Scientist: The nanobody covers a largely helical surface of a bacterial DUF86 domain-containing protein, where hydrophobic side chains lie among charged ones.

The target is: MSKIDDLTRLKHIRDAAAEALFFIENKTREDLDTNRMLSLALVRLIEIIGEAANHVSESSKTKYVKIPWRQIIGMRNRIIHAYFDVDLEIVWQVITQDLFPLIVEVEKAIEDLES

The starting binder is: QVQLVESGGALVQPGGSLRLSCAASGFTARFSGWRWYRQAPGKEREWVAYIFGSRAPTSYEDSVKGRFTISRDDARNTVYLQMNSLKPEDTAVYYCAKFDFFNPLQRGPSWGQGTQVTVSS

Modelled complex:
């Protein structure tokens, strides 16, 4: 895969993670239960993160070891047990605990590839 | 494009404090991340601190944790770096950078020109 393809995938991860954090800025865990549009949007953003991470080249995955590639690629599988069944507790935990550290490491990788 | 101006750099003694400011002007997106970097002579630029979003989650490079604090004032479109317990190894040119999320025209972060911090014994 080209360096430009990896850069594009990293930017997708960053932007989707940032948008998920933005959507929950003034929300509580209960809002995921009562606001269907919010919960569906957050699930889609997590899917985007996993899809983009899956398509990053093996060379970049080997180089940027602080990005938890296996965890983020498998993330959608952990939250979706069947096509109609989503674990909103795991969704909340991923967004509130994992996405900001991910953004920090992904942005370092973006800067490295652009330099 | 956003213009960034750092200020507040000075010569200080070890143990001293400084507050750096970075003011943005021109067009800015509402949703952005702000970073401070530093570059010592002969070394690569390193990130120092990051502040993100309105909830203001922050991250710091390990060597500055507990000594430096990043903060933002959205009304003034300004970010600050409060630097306490300064050490000679903190001597560097300090740069701020701003990345505006969801701006399709932005190719990379906007950078300032830097402000010199010198900590000498």
């Amino acid at each position: 895969m080209s360096k430009i393809d990896d850069l594009t995938r990293l930017k997708h991860i960053r932007d989707a993670a940032a948008e998920a954090l933005f959507f929950i800025e003034n929300k509580t865990r209960e809002d995921l239960d009562t606001n269907r549009m919010l919960s569906l949007a957050l699930v889609r953003l997590i899917e985007i993160i996993g899809e983009a991470a899956n398509h990053v080249s093996e060379s970049s995955k080997t180089k940027y070891v602080k990005i938890p590639w296996r965890q983020i690629i498998g993330m959608r599988n952990r939250i979706i047990h069947a096509y109609f069944d989503v674990d909103l507790e795991i969704v909340w935990q991923v967004i509130t605990q994992d996405l900001f550290p991910l953004i920090v490491e992904v942005e370092k990788a973006i800067e490295d590839l652009e330099s | 494009q956003v213009q960034l101006v750092e200020s507040g750099g000075a010569l200080v003694q070890p143990g001293g404090s400084l507050r750096l400011s970075c003011a943005a002007s021109g067009f800015t997106a509402r949703f952005s991340g702000w970073r401070w970097y530093r570059q010592a002579p002969g070394k690569e630029r390193e990130w120092v601190a990051y502040i993100f979003g309105s909830r203001a989650p922050t991250s710091y490079e390990d060597s500055v944790k507990g000594r430096f604090t990043i903060s933002r004032d959205d009304a003034r479109n300004t970010v600050y770096l409060q630097m306490n317990s300064l050490k000679p190894e903190d001597t560097a040119v300090y740069y701020c950078a701003k990345f505006d999320f969801f701006n399709p025209l932005q190719r990379g972060p906007s950078w300032g020109q830097g402000t010199q911090v010198t900590v000498s014994s």

Colleague: Every structure here is modelled, and every verdict on binding is computed rather than measured. Numbering runs sequentially along each chain, without an antibody scheme.

Scientist: In the binder's CDR2, F52 rests against target A18, L21, F100 and I103. Is F52L predicted to disrupt association?

Colleague: No, predicted association is promoted, and this becomes the best design so far. Leucine keeps only target F100, but binder R55 gains hydrogen bonds to the target backbone at I24 and K27. A smaller side chain may let the loop settle differently.

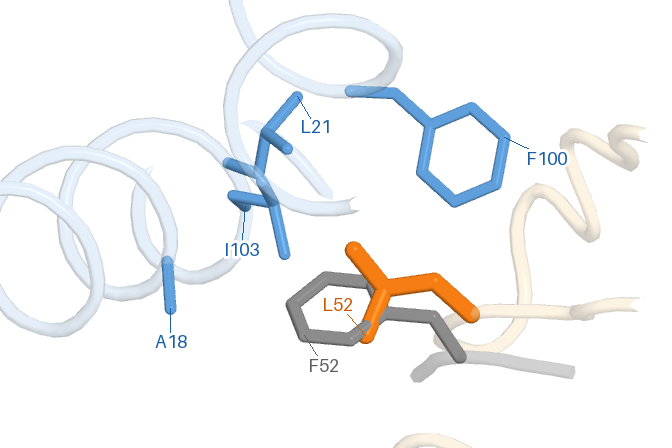
F52L beside target A18, L21, F100 and I103, with the old side chain gray, the new one orange and target residues blue. Each close-up shows one of several predicted models, with close polar atoms joined by dashes; the text goes by what most predictions agree on, which may be fewer bonds.

Scientist: S54 in CDR2 hydrogen-bonds to target E25. Is S54M likely to make the binder stickier?

Colleague: No, likely less sticky, so serine stays. Methionine only grazes E25, binder F31 loses target L21 and E25, and binder R55 loses its bond to target I24. Serine's hydrogen bonds probably steady this region.

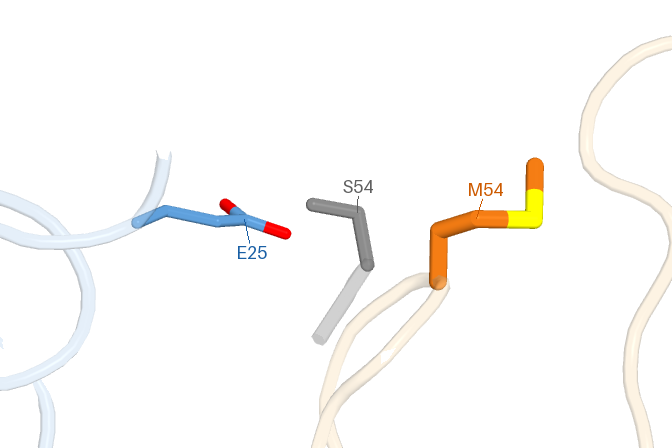
S54M beside target E25.

Scientist: P57 in CDR2 touches target F100. What would you expect P57L to do to binding?

Colleague: Probably strengthen it, and the swap is kept. Leucine reaches target L21 as well as F100, plausibly covering more hydrophobic surface.

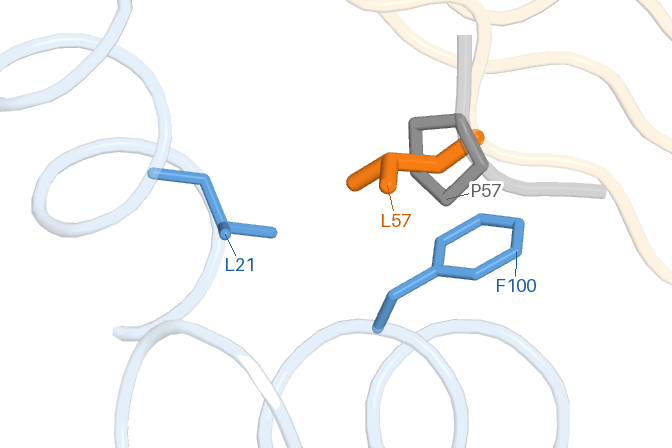
P57L beside target L21 and F100.

Scientist: F31 in CDR1 covers target A18, L21, F22 and E25. In CDR2, Y50 touches target F100 and V104 and hydrogen-bonds to E107, while R55 bonds to the target backbone at I24, E25 and K27. Estimate whether F31Y+Y50N+R55H improves, impairs or maintains binding.

Colleague: It likely impairs it greatly. Y31 keeps the same partners, but N50 loses target E107, and H55 trades arginine's hydrogen bonds for bonds to target N26. Either loss could matter, though neither is isolated.

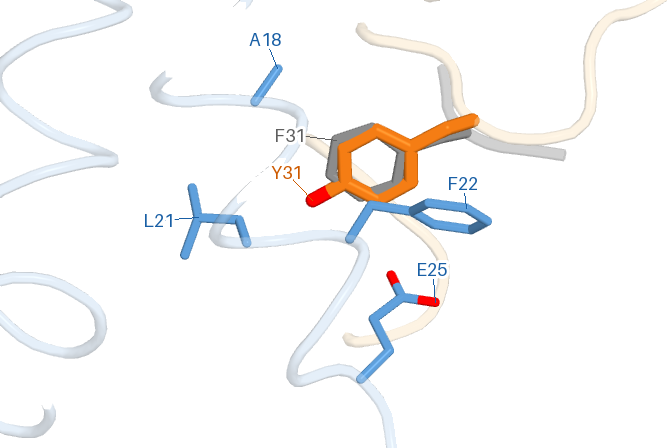
F31Y beside target A18, L21, F22 and E25.

Scientist: Back to S54, the hydrogen-bond partner of target E25. What happens to binding in the S54D variant?

Colleague: It likely goes down sharply, and the binder has no reliable placement. A negative charge beside glutamate is presumably repelled.

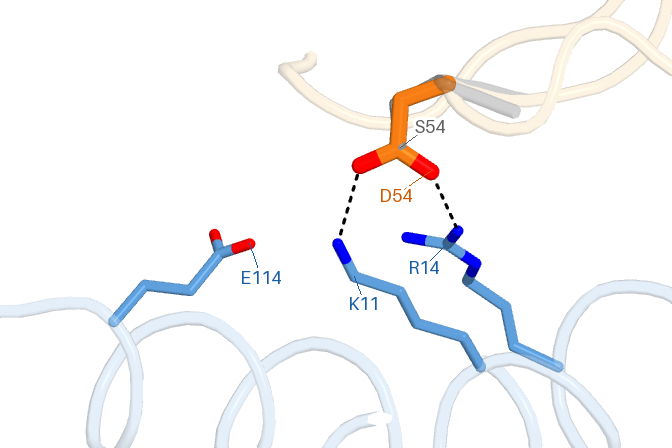
S54D with target K11, R14 and E114, the old binder overlaid on the new pose.

Scientist: L52 touches target F100. In CDR3, F101 meets target R14 and A18, and F102 meets target A18, E19 and F22. Is L52V+F101P+F102I predicted to disrupt association?

Colleague: Yes, severely, with no dependable binding mode predicted. Removing both rings may strip away packing, and proline may distort the loop, but the effects can't be separated.

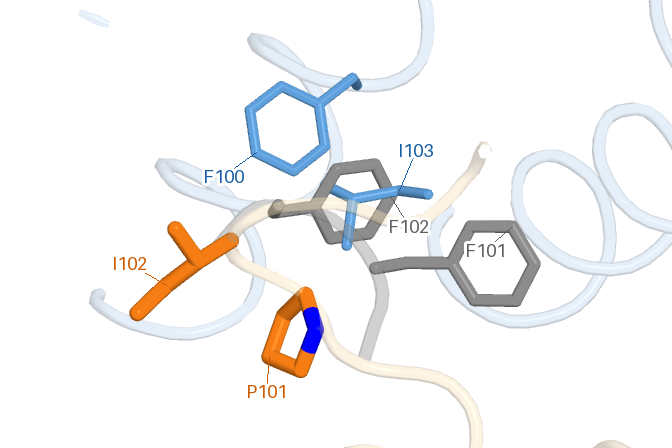
F101P+F102I with target F100 and I103, the old binder overlaid on the new pose.

Scientist: F31 covers the patch around target F22, Y50 bonds to target E107, and L57 touches target L21 and F100. Is F31L+Y50F+L57I likely to make the binder stickier?

Colleague: No, likely far less sticky, and its position becomes uncertain. These swaps look conservative, yet they remove a hydrogen-bonding hydroxyl and reshape hydrophobic side chains, which together may spoil the fit.

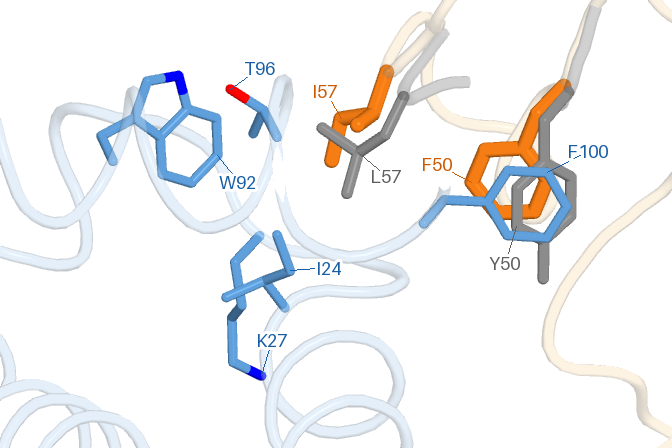
Y50F+L57I with target I24, K27, W92, T96 and F100, the old binder overlaid on the new pose.

Scientist: R30 in CDR1 leans on target F22, beside F31 and its patch, while T58 in CDR2 grazes target F100. What would you expect from R30L+F31K+T58F?

Colleague: Probably much weaker binding. L30 has no lasting contact, K31 keeps only F22, and F58 remains peripheral. Binder L52 and F101 pick up target F22, but binder R55 loses its backbone bonds. Lysine may suit this largely hydrophobic patch poorly, though it isn't tried alone.

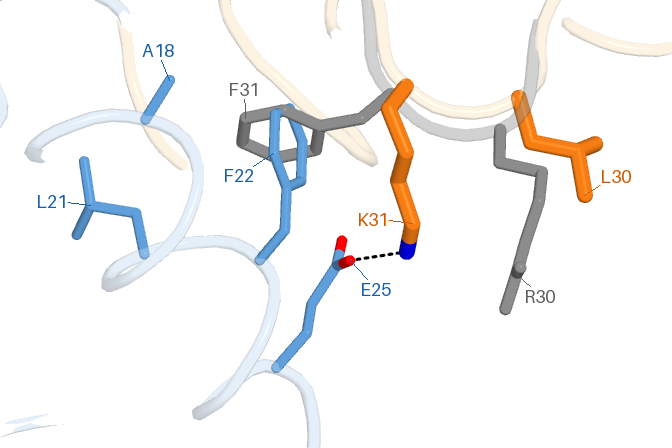
R30L+F31K beside target A18, L21, F22 and E25.

Scientist: R35 in CDR1 forms salt bridges with target E107 and E111, while F101 and F102 lie along the target helix around A18. Estimate how R35Y+F101I+F102T affects binding.

Colleague: It likely impairs it greatly, leaving no trustworthy pose. Giving up both the charge pairing and the aromatic packing may be too much.

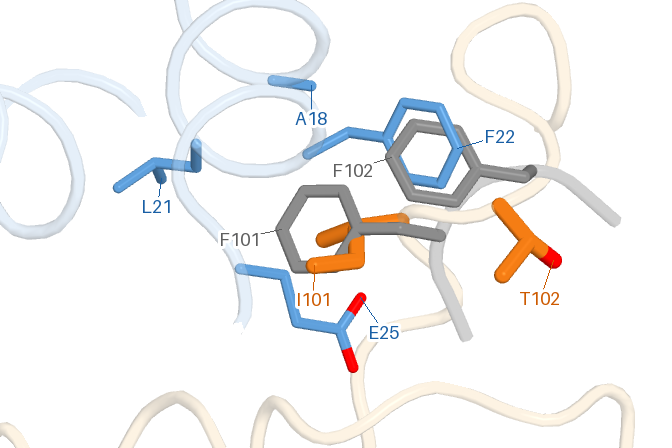
F101I+F102T with target A18, L21, F22 and E25, the old binder overlaid on the new pose.

Scientist: S32 in CDR1 makes no consistent contact with the target. What happens to binding with S32N?

Colleague: It likely stays put. Asparagine finds no regular partner either, which may explain why. The best design so far remains F52L+P57L.

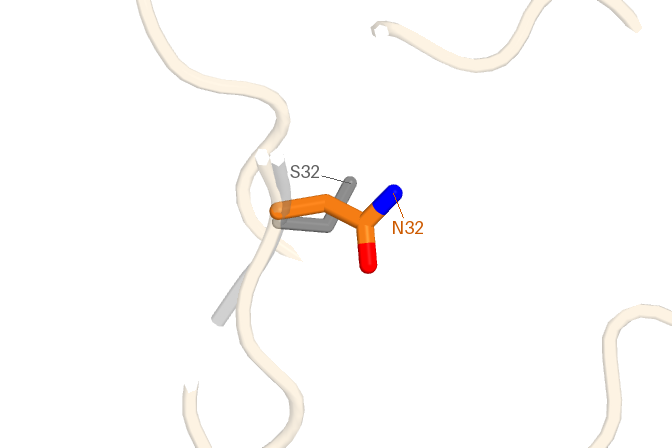
S32N, with no target residue near enough to draw.

Scientist: In CDR3, F99 rests on target R14, while binder R107, like S32, has no stable target contact. Is S32N+F99R+R107E predicted to disrupt association?

Colleague: No, predicted association is promoted, and all three swaps are carried forward. R99 forms a salt bridge with target E107 while still touching target R14, despite their like charges. Binder Y50 loses its packing against that glutamate, and binder N32 and E107 remain unengaged. The new bridge is a plausible cause, but no variant isolates F99R.

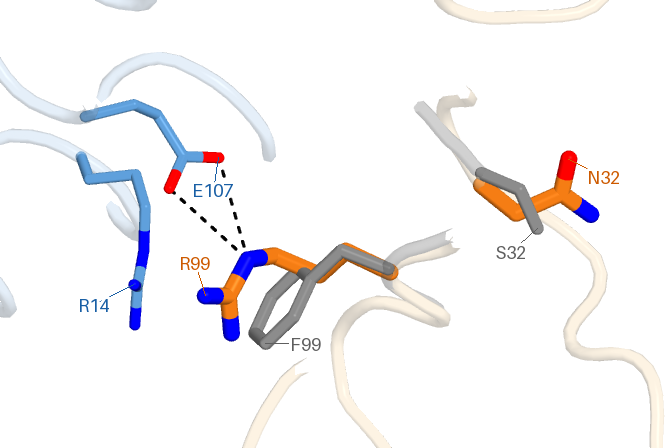
S32N+F99R with target R14 and E107.

Scientist: R35 still pairs with target E107 and E111. Is R35S likely to make the binder stickier?

Colleague: No, likely unchanged, so arginine stays. Serine loses the bridges, and binder Y37 loses its hydrogen bond to target E111. However, binder R45 now pairs with E111 and binder S59 touches target V104, which may compensate.

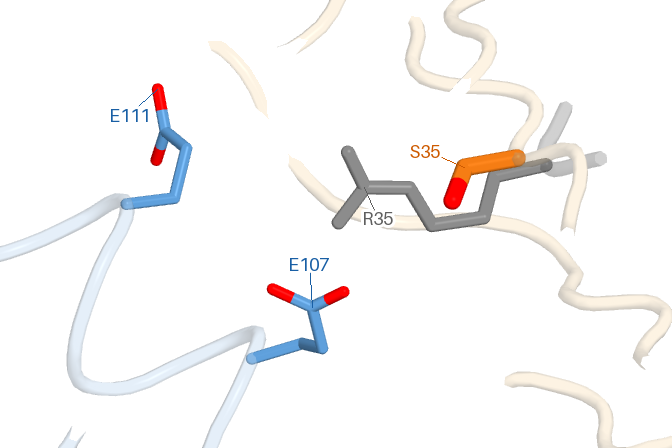
R35S beside target E107 and E111.

Scientist: T58 only brushes target F100. What would you expect T58Y to do to binding?

Colleague: Probably weaken it. Tyrosine brushes F100 just as lightly, so the contacts don't explain the drop.

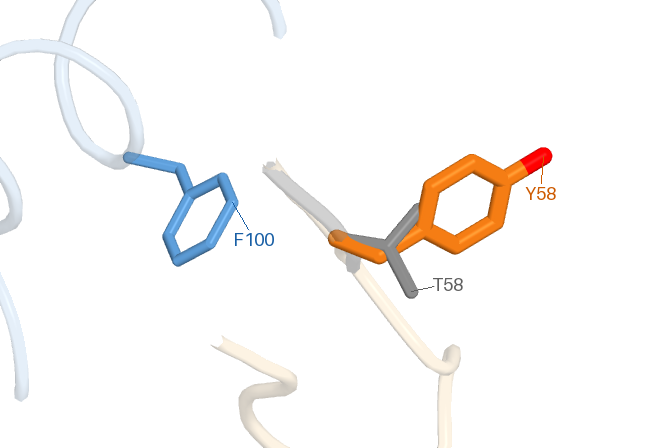
T58Y beside target F100.

Scientist: R35 pairs with target E107 and E111, R99 also pairs with that E107, and F101 touches target R14 and A18. Estimate the effect of R35H+R99E+F101Y.

Colleague: It likely impairs binding severely, and no convincing complex emerges. Removing positive charges and adding a negative one near target glutamates probably hurts, although the tyrosine could contribute.

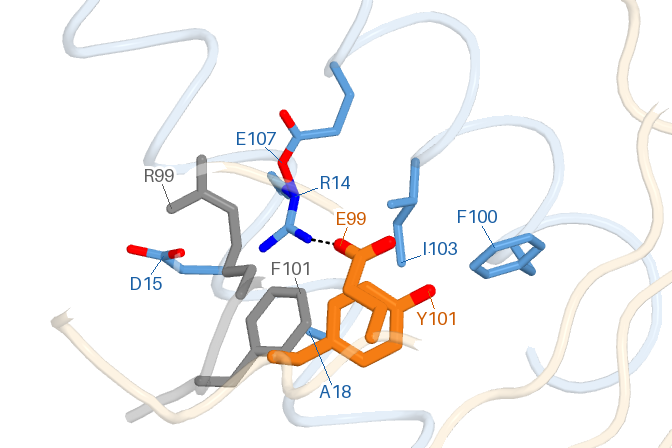
R99E+F101Y with target R14, D15, A18, F100, I103 and E107.

Scientist: R30 touches target F22, R55 holds the target backbone around E25, and L57 meets target L21 and F100. What happens to binding with R30I+R55V+L57F?

Colleague: It likely goes far down, and the binder shifts. I30 and F57 keep those partners, but V55 scarcely reaches E25. Valine's side chain cannot hydrogen-bond, making it a suspect, though the swaps come together.

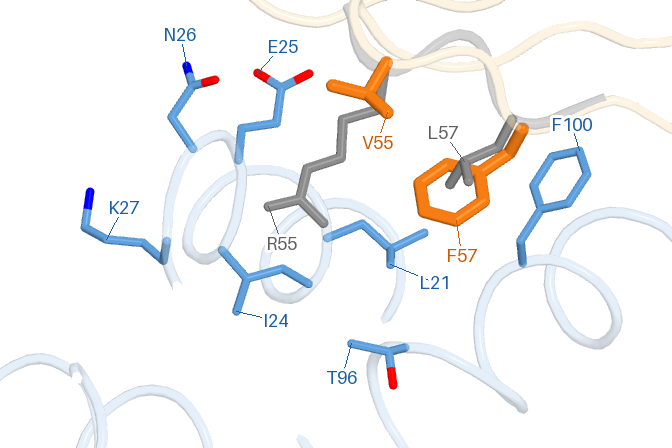
R55V+L57F with target L21, I24, E25, N26, K27, T96 and F100.

Scientist: F102 spans target A18, E19 and F22. Is F102T alone predicted to disrupt association?

Colleague: Yes, predicted association is weakened. Threonine retains only F22, suggesting that the ring's breadth helps cover this helix.

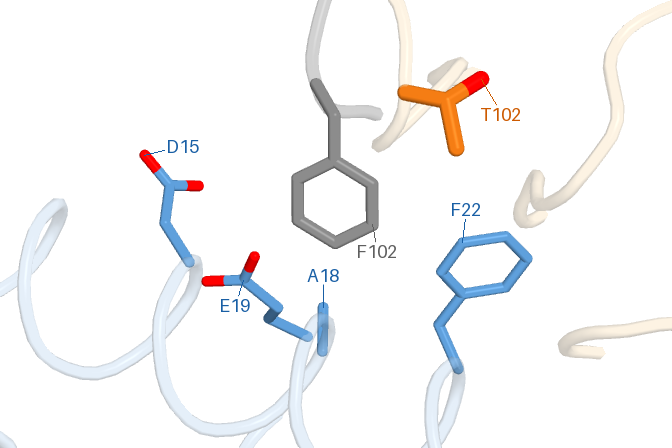
F102T beside target D15, A18, E19 and F22.

Scientist: F31 covers the target's F22 patch, R35 pairs with target E107 and E111, and L52 touches target F100. Is F31G+R35S+L52V likely to make the binder stickier?

Colleague: No, likely much less sticky, with no settled placement. R35S alone is tolerated, so lost packing at binder positions 31 and 52, or the combination, is the likelier cause.

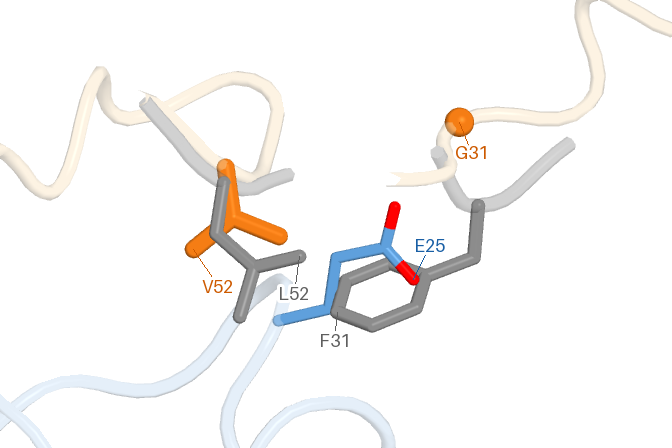
F31G+L52V with target E25, the old binder overlaid on the new pose.

Scientist: S54 still hydrogen-bonds to target E25. What would you expect S54Y to do to binding?

Colleague: Probably weaken it. Tyrosine hardly contacts E25. It has a hydroxyl too, but presumably carries it too far out to replace serine's.

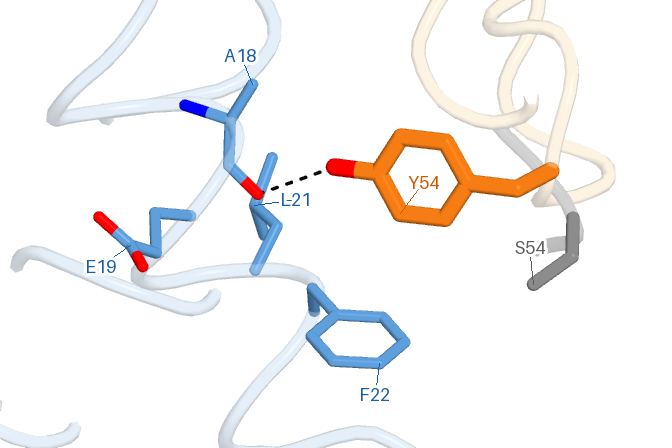
S54Y with target A18, E19, L21 and F22, the old binder overlaid on the new pose.

Scientist: T58 sits at the fringe of target F100. Estimate whether T58Q improves, impairs or maintains binding.

Colleague: It likely maintains it, and threonine stays. Glutamine makes the same glancing contact, apparently adding nothing.

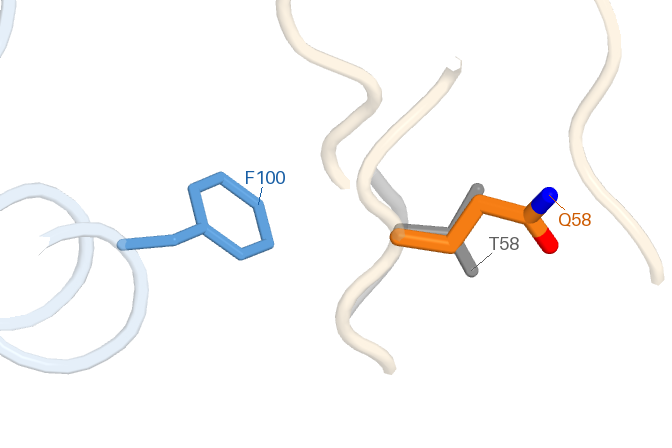
T58Q beside target F100.

Scientist: Which design is best overall?

Colleague: S32N+F52L+P57L+F99R+R107E, which has a confidently modelled interface and is predicted to bind far better than the start.

Its sequence is: QVQLVESGGALVQPGGSLRLSCAASGFTARFNGWRWYRQAPGKEREWVAYILGSRALTSYEDSVKGRFTISRDDARNTVYLQMNSLKPEDTAVYYCAKRDFFNPLQEGPSWGQGTQVTVSS

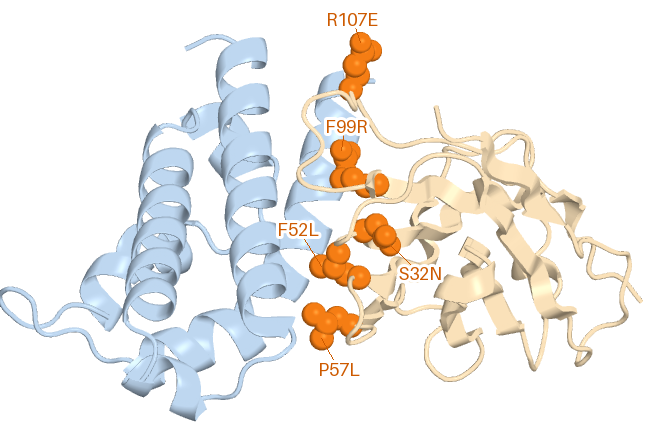
The whole final complex, with the target pale blue, the binder pale orange and side chains that differ from the start as orange spheres.

Scientist: What does this target want from a binder?

Colleague: The predictions favor hydrophobic cover over target A18, L21, F22 and F100. In the binder, that means leucines at 52 and 57 and a broad ring at 102. Binder F31 and F101 look worth keeping too, though they change only alongside other residues.

Around that patch, the predictions favor polar partners: a small serine at 54 for target E25, arginine at 55 for the nearby target backbone, and tyrosine at 50 with arginine at 99 for target E107. Of these, only position 54 is examined alone. The salt bridges from binder R35 appear replaceable.

They argue against bulk or negative charge at binder position 54, an aromatic ring at 58, and replacing several interface side chains at once.